The target is an HPF/RaiA family ribosome-associated protein from Rhodocyclaceae.

Target sequence: MKVEVQAKGLSAATFFRQHARKRMNVALGRFRDSVQTITVHLSDINGPRGGADKLCRIVVRLKNSSLVVIEELGDDIFKVIDKVADRVHQSVSRQVGRVNRAARGQHRTITQLQLLPEAV

Starting nanobody, numbered sequentially along the chain: QVQLVESGGGLVQPGGSLRLSCVASGFTLGFLIMNWFRQAPGKEREFVAGVRGYDGRTYYADSVKGRFTVSRDDAKNTVYLQMNSLKPEDTGVYYCKRFDVETLEDLWGQGTQVTVSS

The predicted pose of the binder on its target:
Amino acid sequence: MKVEVQAKGLSAATFFRQHARKRMNVALGRFRDSVQTITVHLSDINGPRGGADKLCRIVVRLKNSSLVVIEELGDDIFKVIDKVADRVHQSVSRQVGRVNRAARGQHRTITQLQLLPEAV
Amino acid sequence: QVQLVESGGGLVQPGGSLRLSCVASGFTLGFLIMNWFRQAPGKEREFVAGVRGYDGRTYYADSVKGRFTVSRDDAKNTVYLQMNSLKPEDTGVYYCKRFDVETLEDLWGQGTQVTVSS
């Protein structure tokens, strides 16, 4: 499953990209048939000024044109990636379940872009 | 059309307070993180504070913790930054920012000037 990872302002980005790809494959692998694209954005929003805040944003485009967007900030980029991966798994699982129930129950002619609540 | 508009900046003495507002138009605040950044003359833009929409979690740069409070009012489609115990180092242009899911780019406001001097 192809995962596109973009990193900005992070030194040693190779390790963070690899971790992000691994976590996304684990989190979303069972939804492969429903997922069109996965984009992970990693950045240090305070940059070299010694800020503690690392951003991870995941954008998942489903084949039905729905988007799932999850963001997290934290001081440890690996932990931030792990948190977002867990949340994106739960959010995609719920969105796929909603679509499958709608398709099974009746004809749908409307595709909607949704701002999805995160898991929980 | 979508935009973010900051207001509430001004000139204040050290130890004073200001409250900044960021009004969103053309979209609702939603579930993503609404951020405040600032840029001092001759420096790069830096993160100040953020509030996540789906659970209200707040984030602060170490330099402002305990002095600044970020909040949001969904009914007014507005994010606030309450700045207390202001220091000359807080001087700069303050911007709000949000990820735009339609363009997949960051959306920035025009900024509001905050000057802290005696």

All structures and binding effects described here are predicted by computation, and none is measured in a laboratory.

The first design changes the binder's CDR2 with Y54K, which I read as a predicted gain for binding. Y54 hydrogen-bonds to target R87 and rests against R87 and E118, whereas K54 finds no lasting partner. Elsewhere, binder Y60 gains a backbone hydrogen bond with target A52, and binder R52 loses its bond to the backbone of target E71. The benefit may therefore be indirect, arising from how the loop settles. This design becomes the incumbent, the best so far and the base for further changes.

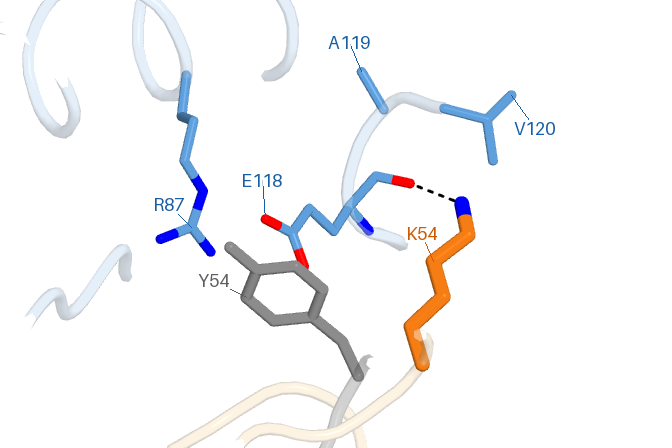
Y54K near target R87 and E118, with the old side chain gray, the new one orange and target residues blue. The close-ups each come from a single predicted structure, whose polar contacts are dashed; the text goes by what most predictions agree on, which may be fewer bonds.

The binder bearing F31D, in CDR1, is predicted to perform like the incumbent. F31 only grazes target L116, and the aspartate forms a salt bridge with target R87. Little packing is given up, and the new charge pair may just repay the cost of shedding water. The incumbent stays.

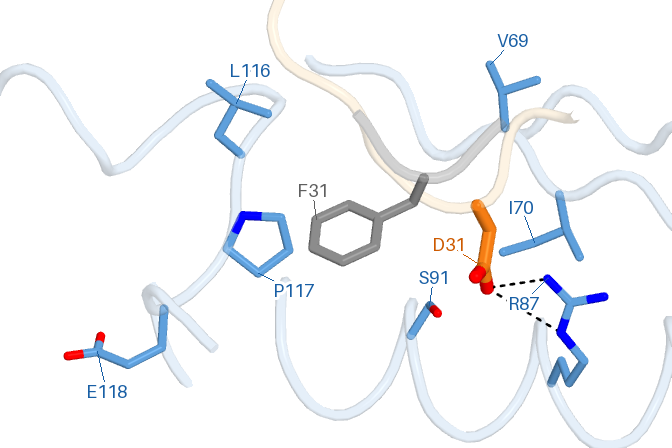
F31D with target V69, I70, R87 and L116.

Following L32F, also in CDR1, the binder is expected to hold the target far less tightly. L32 lies against V69 and E71 on a target strand, but the phenylalanine variant cannot be placed reliably. Both residues are hydrophobic, so the likely problem is shape: a rigid ring may not fit where leucine does. L32 is kept.

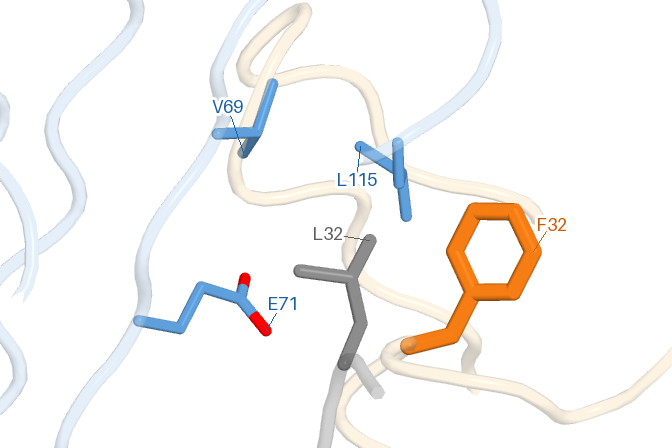
L32F overlaid on the incumbent's pose, with target V69, E71 and L115.

The F99Q variant, changed in CDR3, is compared with the incumbent, and its predicted binding is far worse. F99 covers target R57, V59 and V69, and with glutamine no dependable complex emerges. A flexible polar amide is probably a poor substitute for a flat ring against two valines and an arginine. The change is dropped.

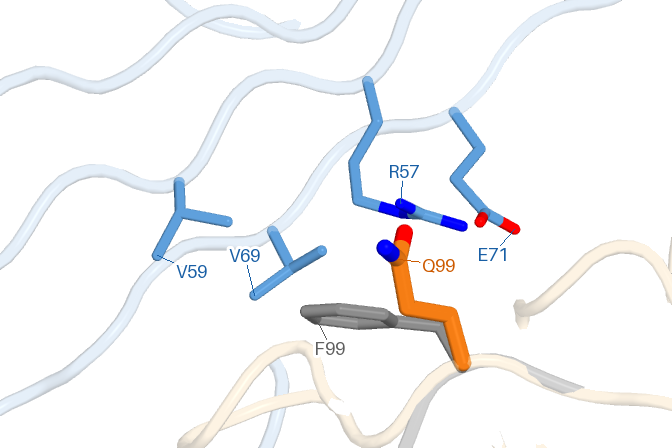
F99Q overlaid on the incumbent's pose, with target R57, V59, V69 and E71.

Applied together to the incumbent, L32N in CDR1 and Y59H in CDR2 strongly disfavor modelled binding. The pair replaces the leucine lying on target V69 and E71, along with a tyrosine that touches target A52 and L73 and hydrogen-bonds to E72. The variant's position on the target is uncertain. Lost hydrophobic surface is a plausible cause, but we cannot divide the blame between the changes. Neither is kept.

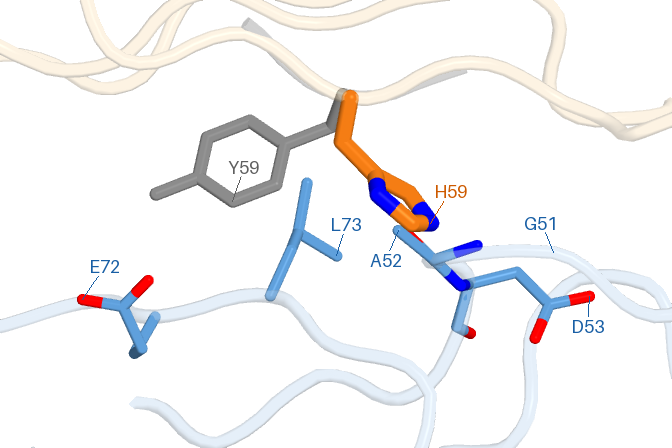
Y59H overlaid on the incumbent's pose, with target A52, E72 and L73.

With N35I, in CDR1, predicted target engagement is comparable to the incumbent's. Asparagine and isoleucine both merely brush target L73. A more hydrophobic side chain helps mainly when it buries surface, and this one seems too distant to bury much. N35 remains.

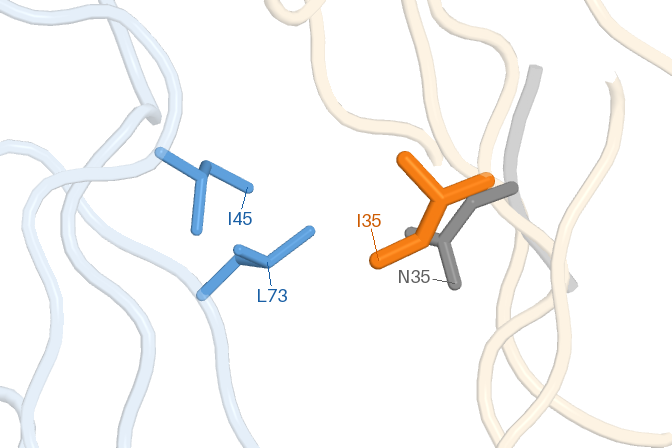
N35I with target I45 and L73.

The way I see it, F99G in CDR3 is a large predicted loss for binding. Glycine removes the ring that covers target R57, V59 and V69, and the model finds no convincing placement. It also makes the backbone more flexible, but the similar result with glutamine points to the missing ring as the common cause. F99 stays.

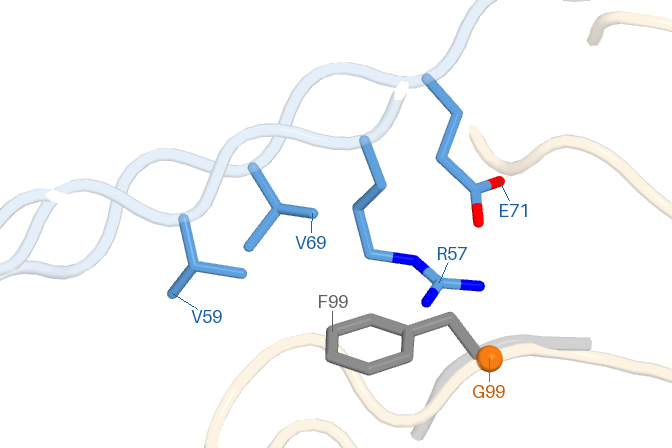
F99G overlaid on the incumbent's pose, with target R57, V59 and V69.

The binder bearing Y59G, in CDR2, underperforms the incumbent in the prediction. The hydrogen bond to target E72 disappears, contact with target A52 and L73 dwindles to almost nothing, and the binder shifts. The tyrosine seems to help position the binder, with a ring for nonpolar neighbors and a hydroxyl for the carboxylate. It is retained.

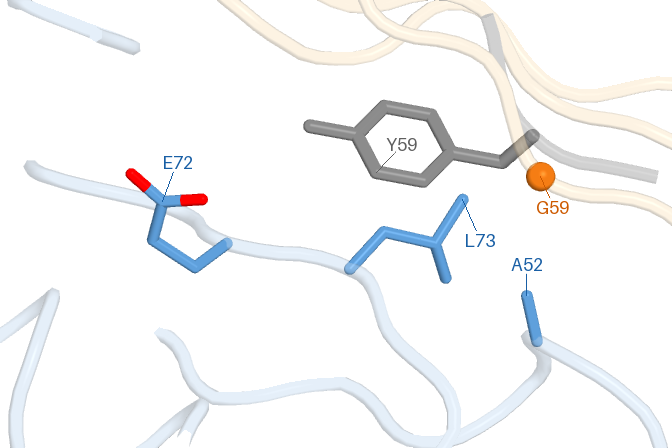
Y59G with target A52, E72 and L73.

Following Y59K, binding is expected to be much weaker than the incumbent's. Lysine still leans on target L73 but loses the contact with A52 and the hydrogen bond to E72. A salt bridge with that glutamate looks possible on paper, yet none appears. Opposite charges need suitable geometry, and an unpaired charge beside a leucine may be costly. Y59 stays again.

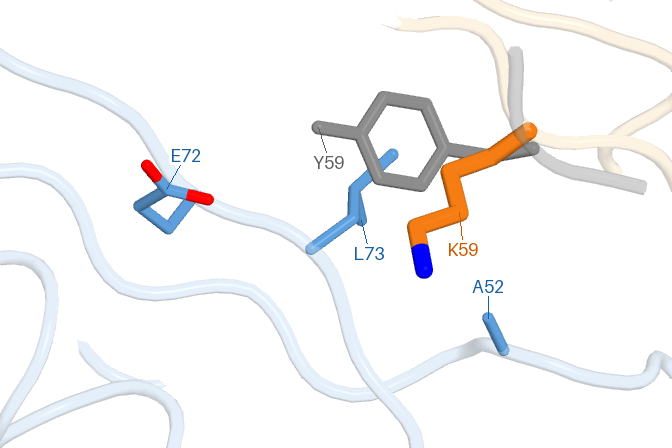
Y59K with target A52, E72 and L73.

The variant combining I33T in CDR1 with G53Q in CDR2 is set against the incumbent, and its computed binding is better. T33 keeps the backbone hydrogen bond to target E71 and adds a side-chain bond to it, while giving up isoleucine's packing against E71, E72 and L73. Binder position 53 makes no persistent contact before or after. Meanwhile binder F31 settles against target I70 and R87 and pairs its backbone with that of E71. This closer fit may explain the gain, though the comparison cannot assign it to either change. Both pass into the new incumbent.

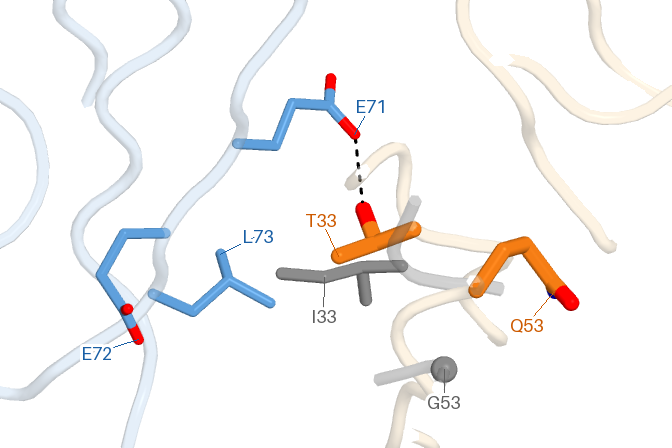
I33T and G53Q with target E71, E72 and L73.

Applied to this incumbent, F99Y in CDR3 strongly disfavors predicted binding. F99 here touches target R57 and V59; tyrosine touches both and V69 too, while binder F47 loses contact with target A52. These contacts do not explain so large a loss. Perhaps the added hydroxyl is hard to accommodate, since burying a polar group without a partner is expensive. The change is dropped.

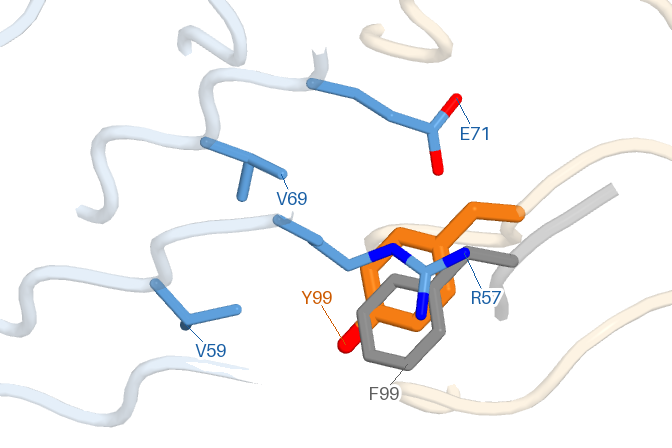
F99Y with target R57, V59, V69 and E71.

With F31D, now made on the current incumbent, modelled target engagement is reduced. Aspartate keeps the backbone bond with target E71 and contact with I70, adds a backbone bond with V69 and forms a salt bridge with R87. However, the ring's packing against target R87 and V120 is gone. Binder R57 also loses its salt bridge with target E72, and binder R52 loses its regained bond to the backbone of target E71. A change that was neutral earlier now carries a cost, presumably because F31 has acquired a larger role. F31 is kept.

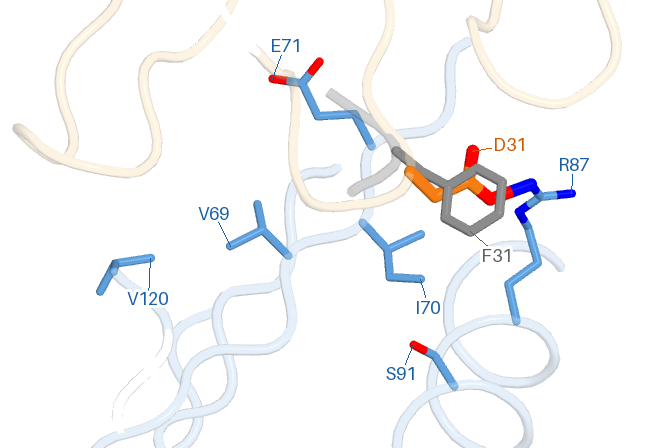
F31D with target V69, I70, E71, R87 and V120.

I read T33R in CDR1 together with Y59M in CDR2 as a large predicted loss. The changes remove the hydroxyls that bond to target E71 and E72, as well as the tyrosine ring, and no trustworthy arrangement results. Arginine may crowd the target strand, but the earlier losses at position 59 suggest that methionine could suffice to cause this. Neither change is carried forward.

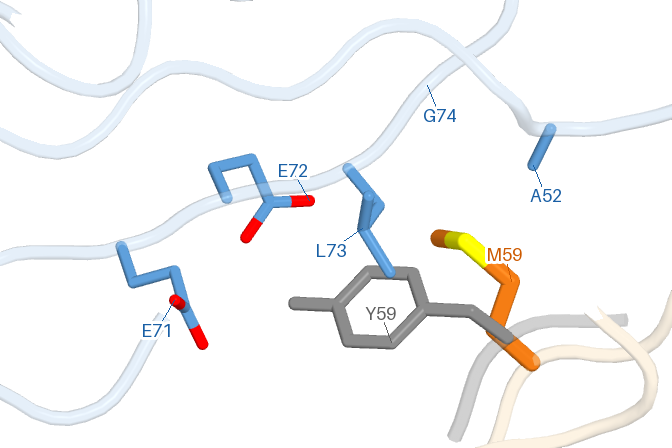
Y59M with target A52, E71, E72 and L73.

The binder bearing F31W in CDR1 and V101T in CDR3 is computed to perform like the incumbent. Tryptophan preserves the packing against target I70 and R87 and the backbone bond with E71. Binder V101 rests on target V69, whereas threonine only skims L67 and V69. A larger aromatic seems acceptable at position 31, although the two changes could have offsetting effects. The incumbent stands.

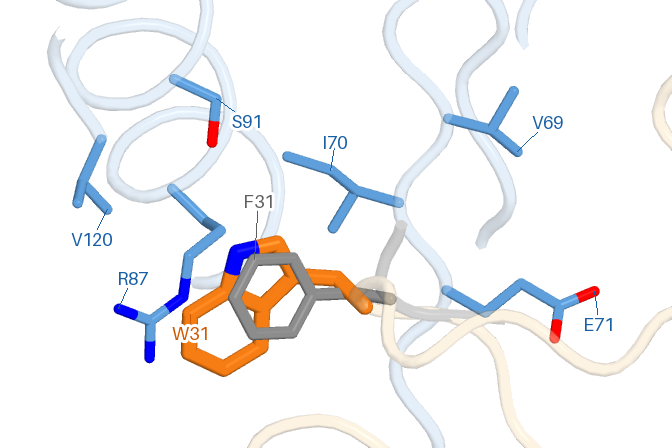
F31W with target I70, E71, R87 and V120.

Following T33H, in CDR1, the binder is predicted to bind far less tightly. Histidine makes both backbone and side-chain hydrogen bonds to target E71 and also presses against it. Yet the binder moves, and its F31 and R52 both lose their bonds to that glutamate's backbone. The bulkier ring probably satisfies its own contacts at its neighbors' expense. The change is dropped.

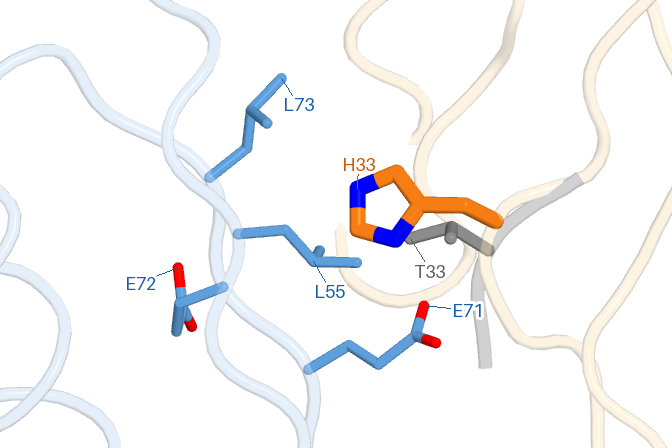
T33H with target L55, E71, E72 and L73.

The F31G variant, changed in CDR1, is weighed against the incumbent, and its predicted binding is worse. Glycine retains the backbone bond with target E71 but has no side chain to lay against I70, R87 and V120. Binder R52 now touches target R87 and loses its bond to the E71 backbone, and binder R57 loses its salt bridge with target E72. Aspartate causes the same losses on this incumbent, so the ring probably helps hold CDR2 in place as well. F31 stays.

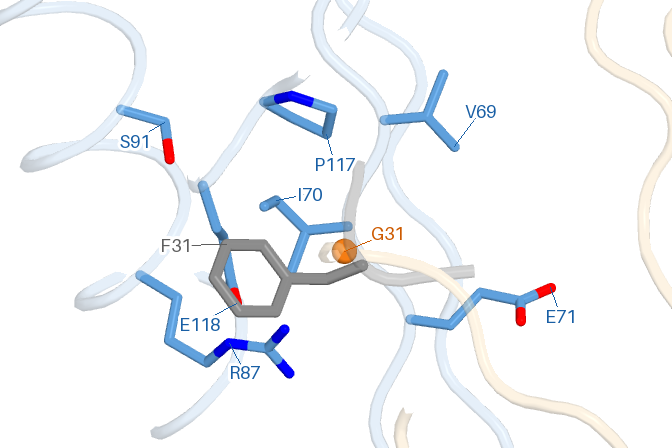
F31G with target V69, I70, E71 and R87.

Applied to the incumbent, T33I, which restores the original CDR1 residue, favors predicted binding. Isoleucine keeps the backbone bond to target E71 and trades threonine's side-chain bond for packing across E71, E72 and L73. That packing appears to be worth more, even though binder F47 and Y60 lose their contacts with target A52. This design becomes the incumbent. It differs from the Y54K design only by G53Q, so the earlier paired gain now traces to glutamine. Since Q53 makes no lasting contact with the target, it may act through loop conformation.

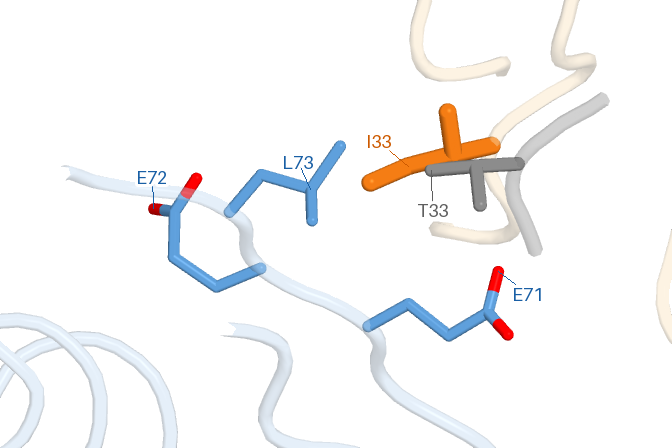
T33I with target E71, E72 and L73.

The best design overall thus carries G53Q and Y54K. It is predicted to bind far better than the starting nanobody, and its interface is modelled with confidence.

Final sequence: QVQLVESGGGLVQPGGSLRLSCVASGFTLGFLIMNWFRQAPGKEREFVAGVRQKDGRTYYADSVKGRFTVSRDDAKNTVYLQMNSLKPEDTGVYYCKRFDVETLEDLWGQGTQVTVSS

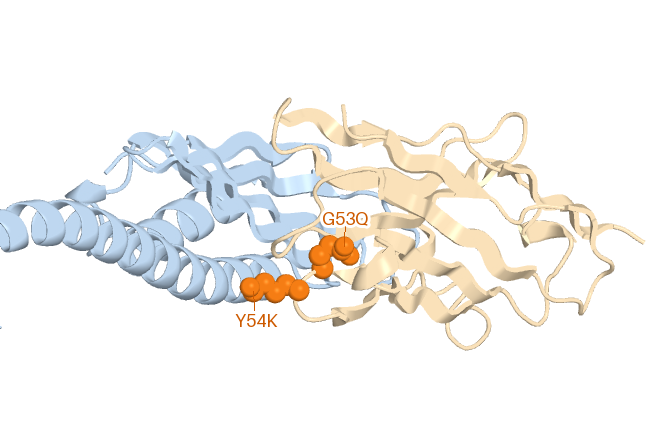
The whole final complex, with the target pale blue, the binder pale orange and the side chains introduced by G53Q and Y54K as orange spheres.

The predictions favor a binder that fits closely along the target strand from V69 to L73. Binder positions 31 and 33 hold target E71 through backbone hydrogen bonds. Position 31 does best with an aromatic ring against target I70 and R87, position 32 with leucine against V69, and position 33 with isoleucine reaching L73. Binder position 59 calls for tyrosine against target A52, E72 and L73, and position 99 for phenylalanine over target R57, V59 and V69. Glutamine at 53 and lysine at 54 are favored too, apparently indirectly. Salt bridges, which no change probes directly, join binder R52 and R57 to target E72, binder E46 to target R49, and binder D106 to target R57.

The predictions argue against bulky rings at binder positions 32 and 33, against removing the rings at 31, 59 and 99, and against even an added hydroxyl at 99. On this target, they favor keeping well-fitted hydrophobic packing over trading it for a new hydrogen bond or salt bridge.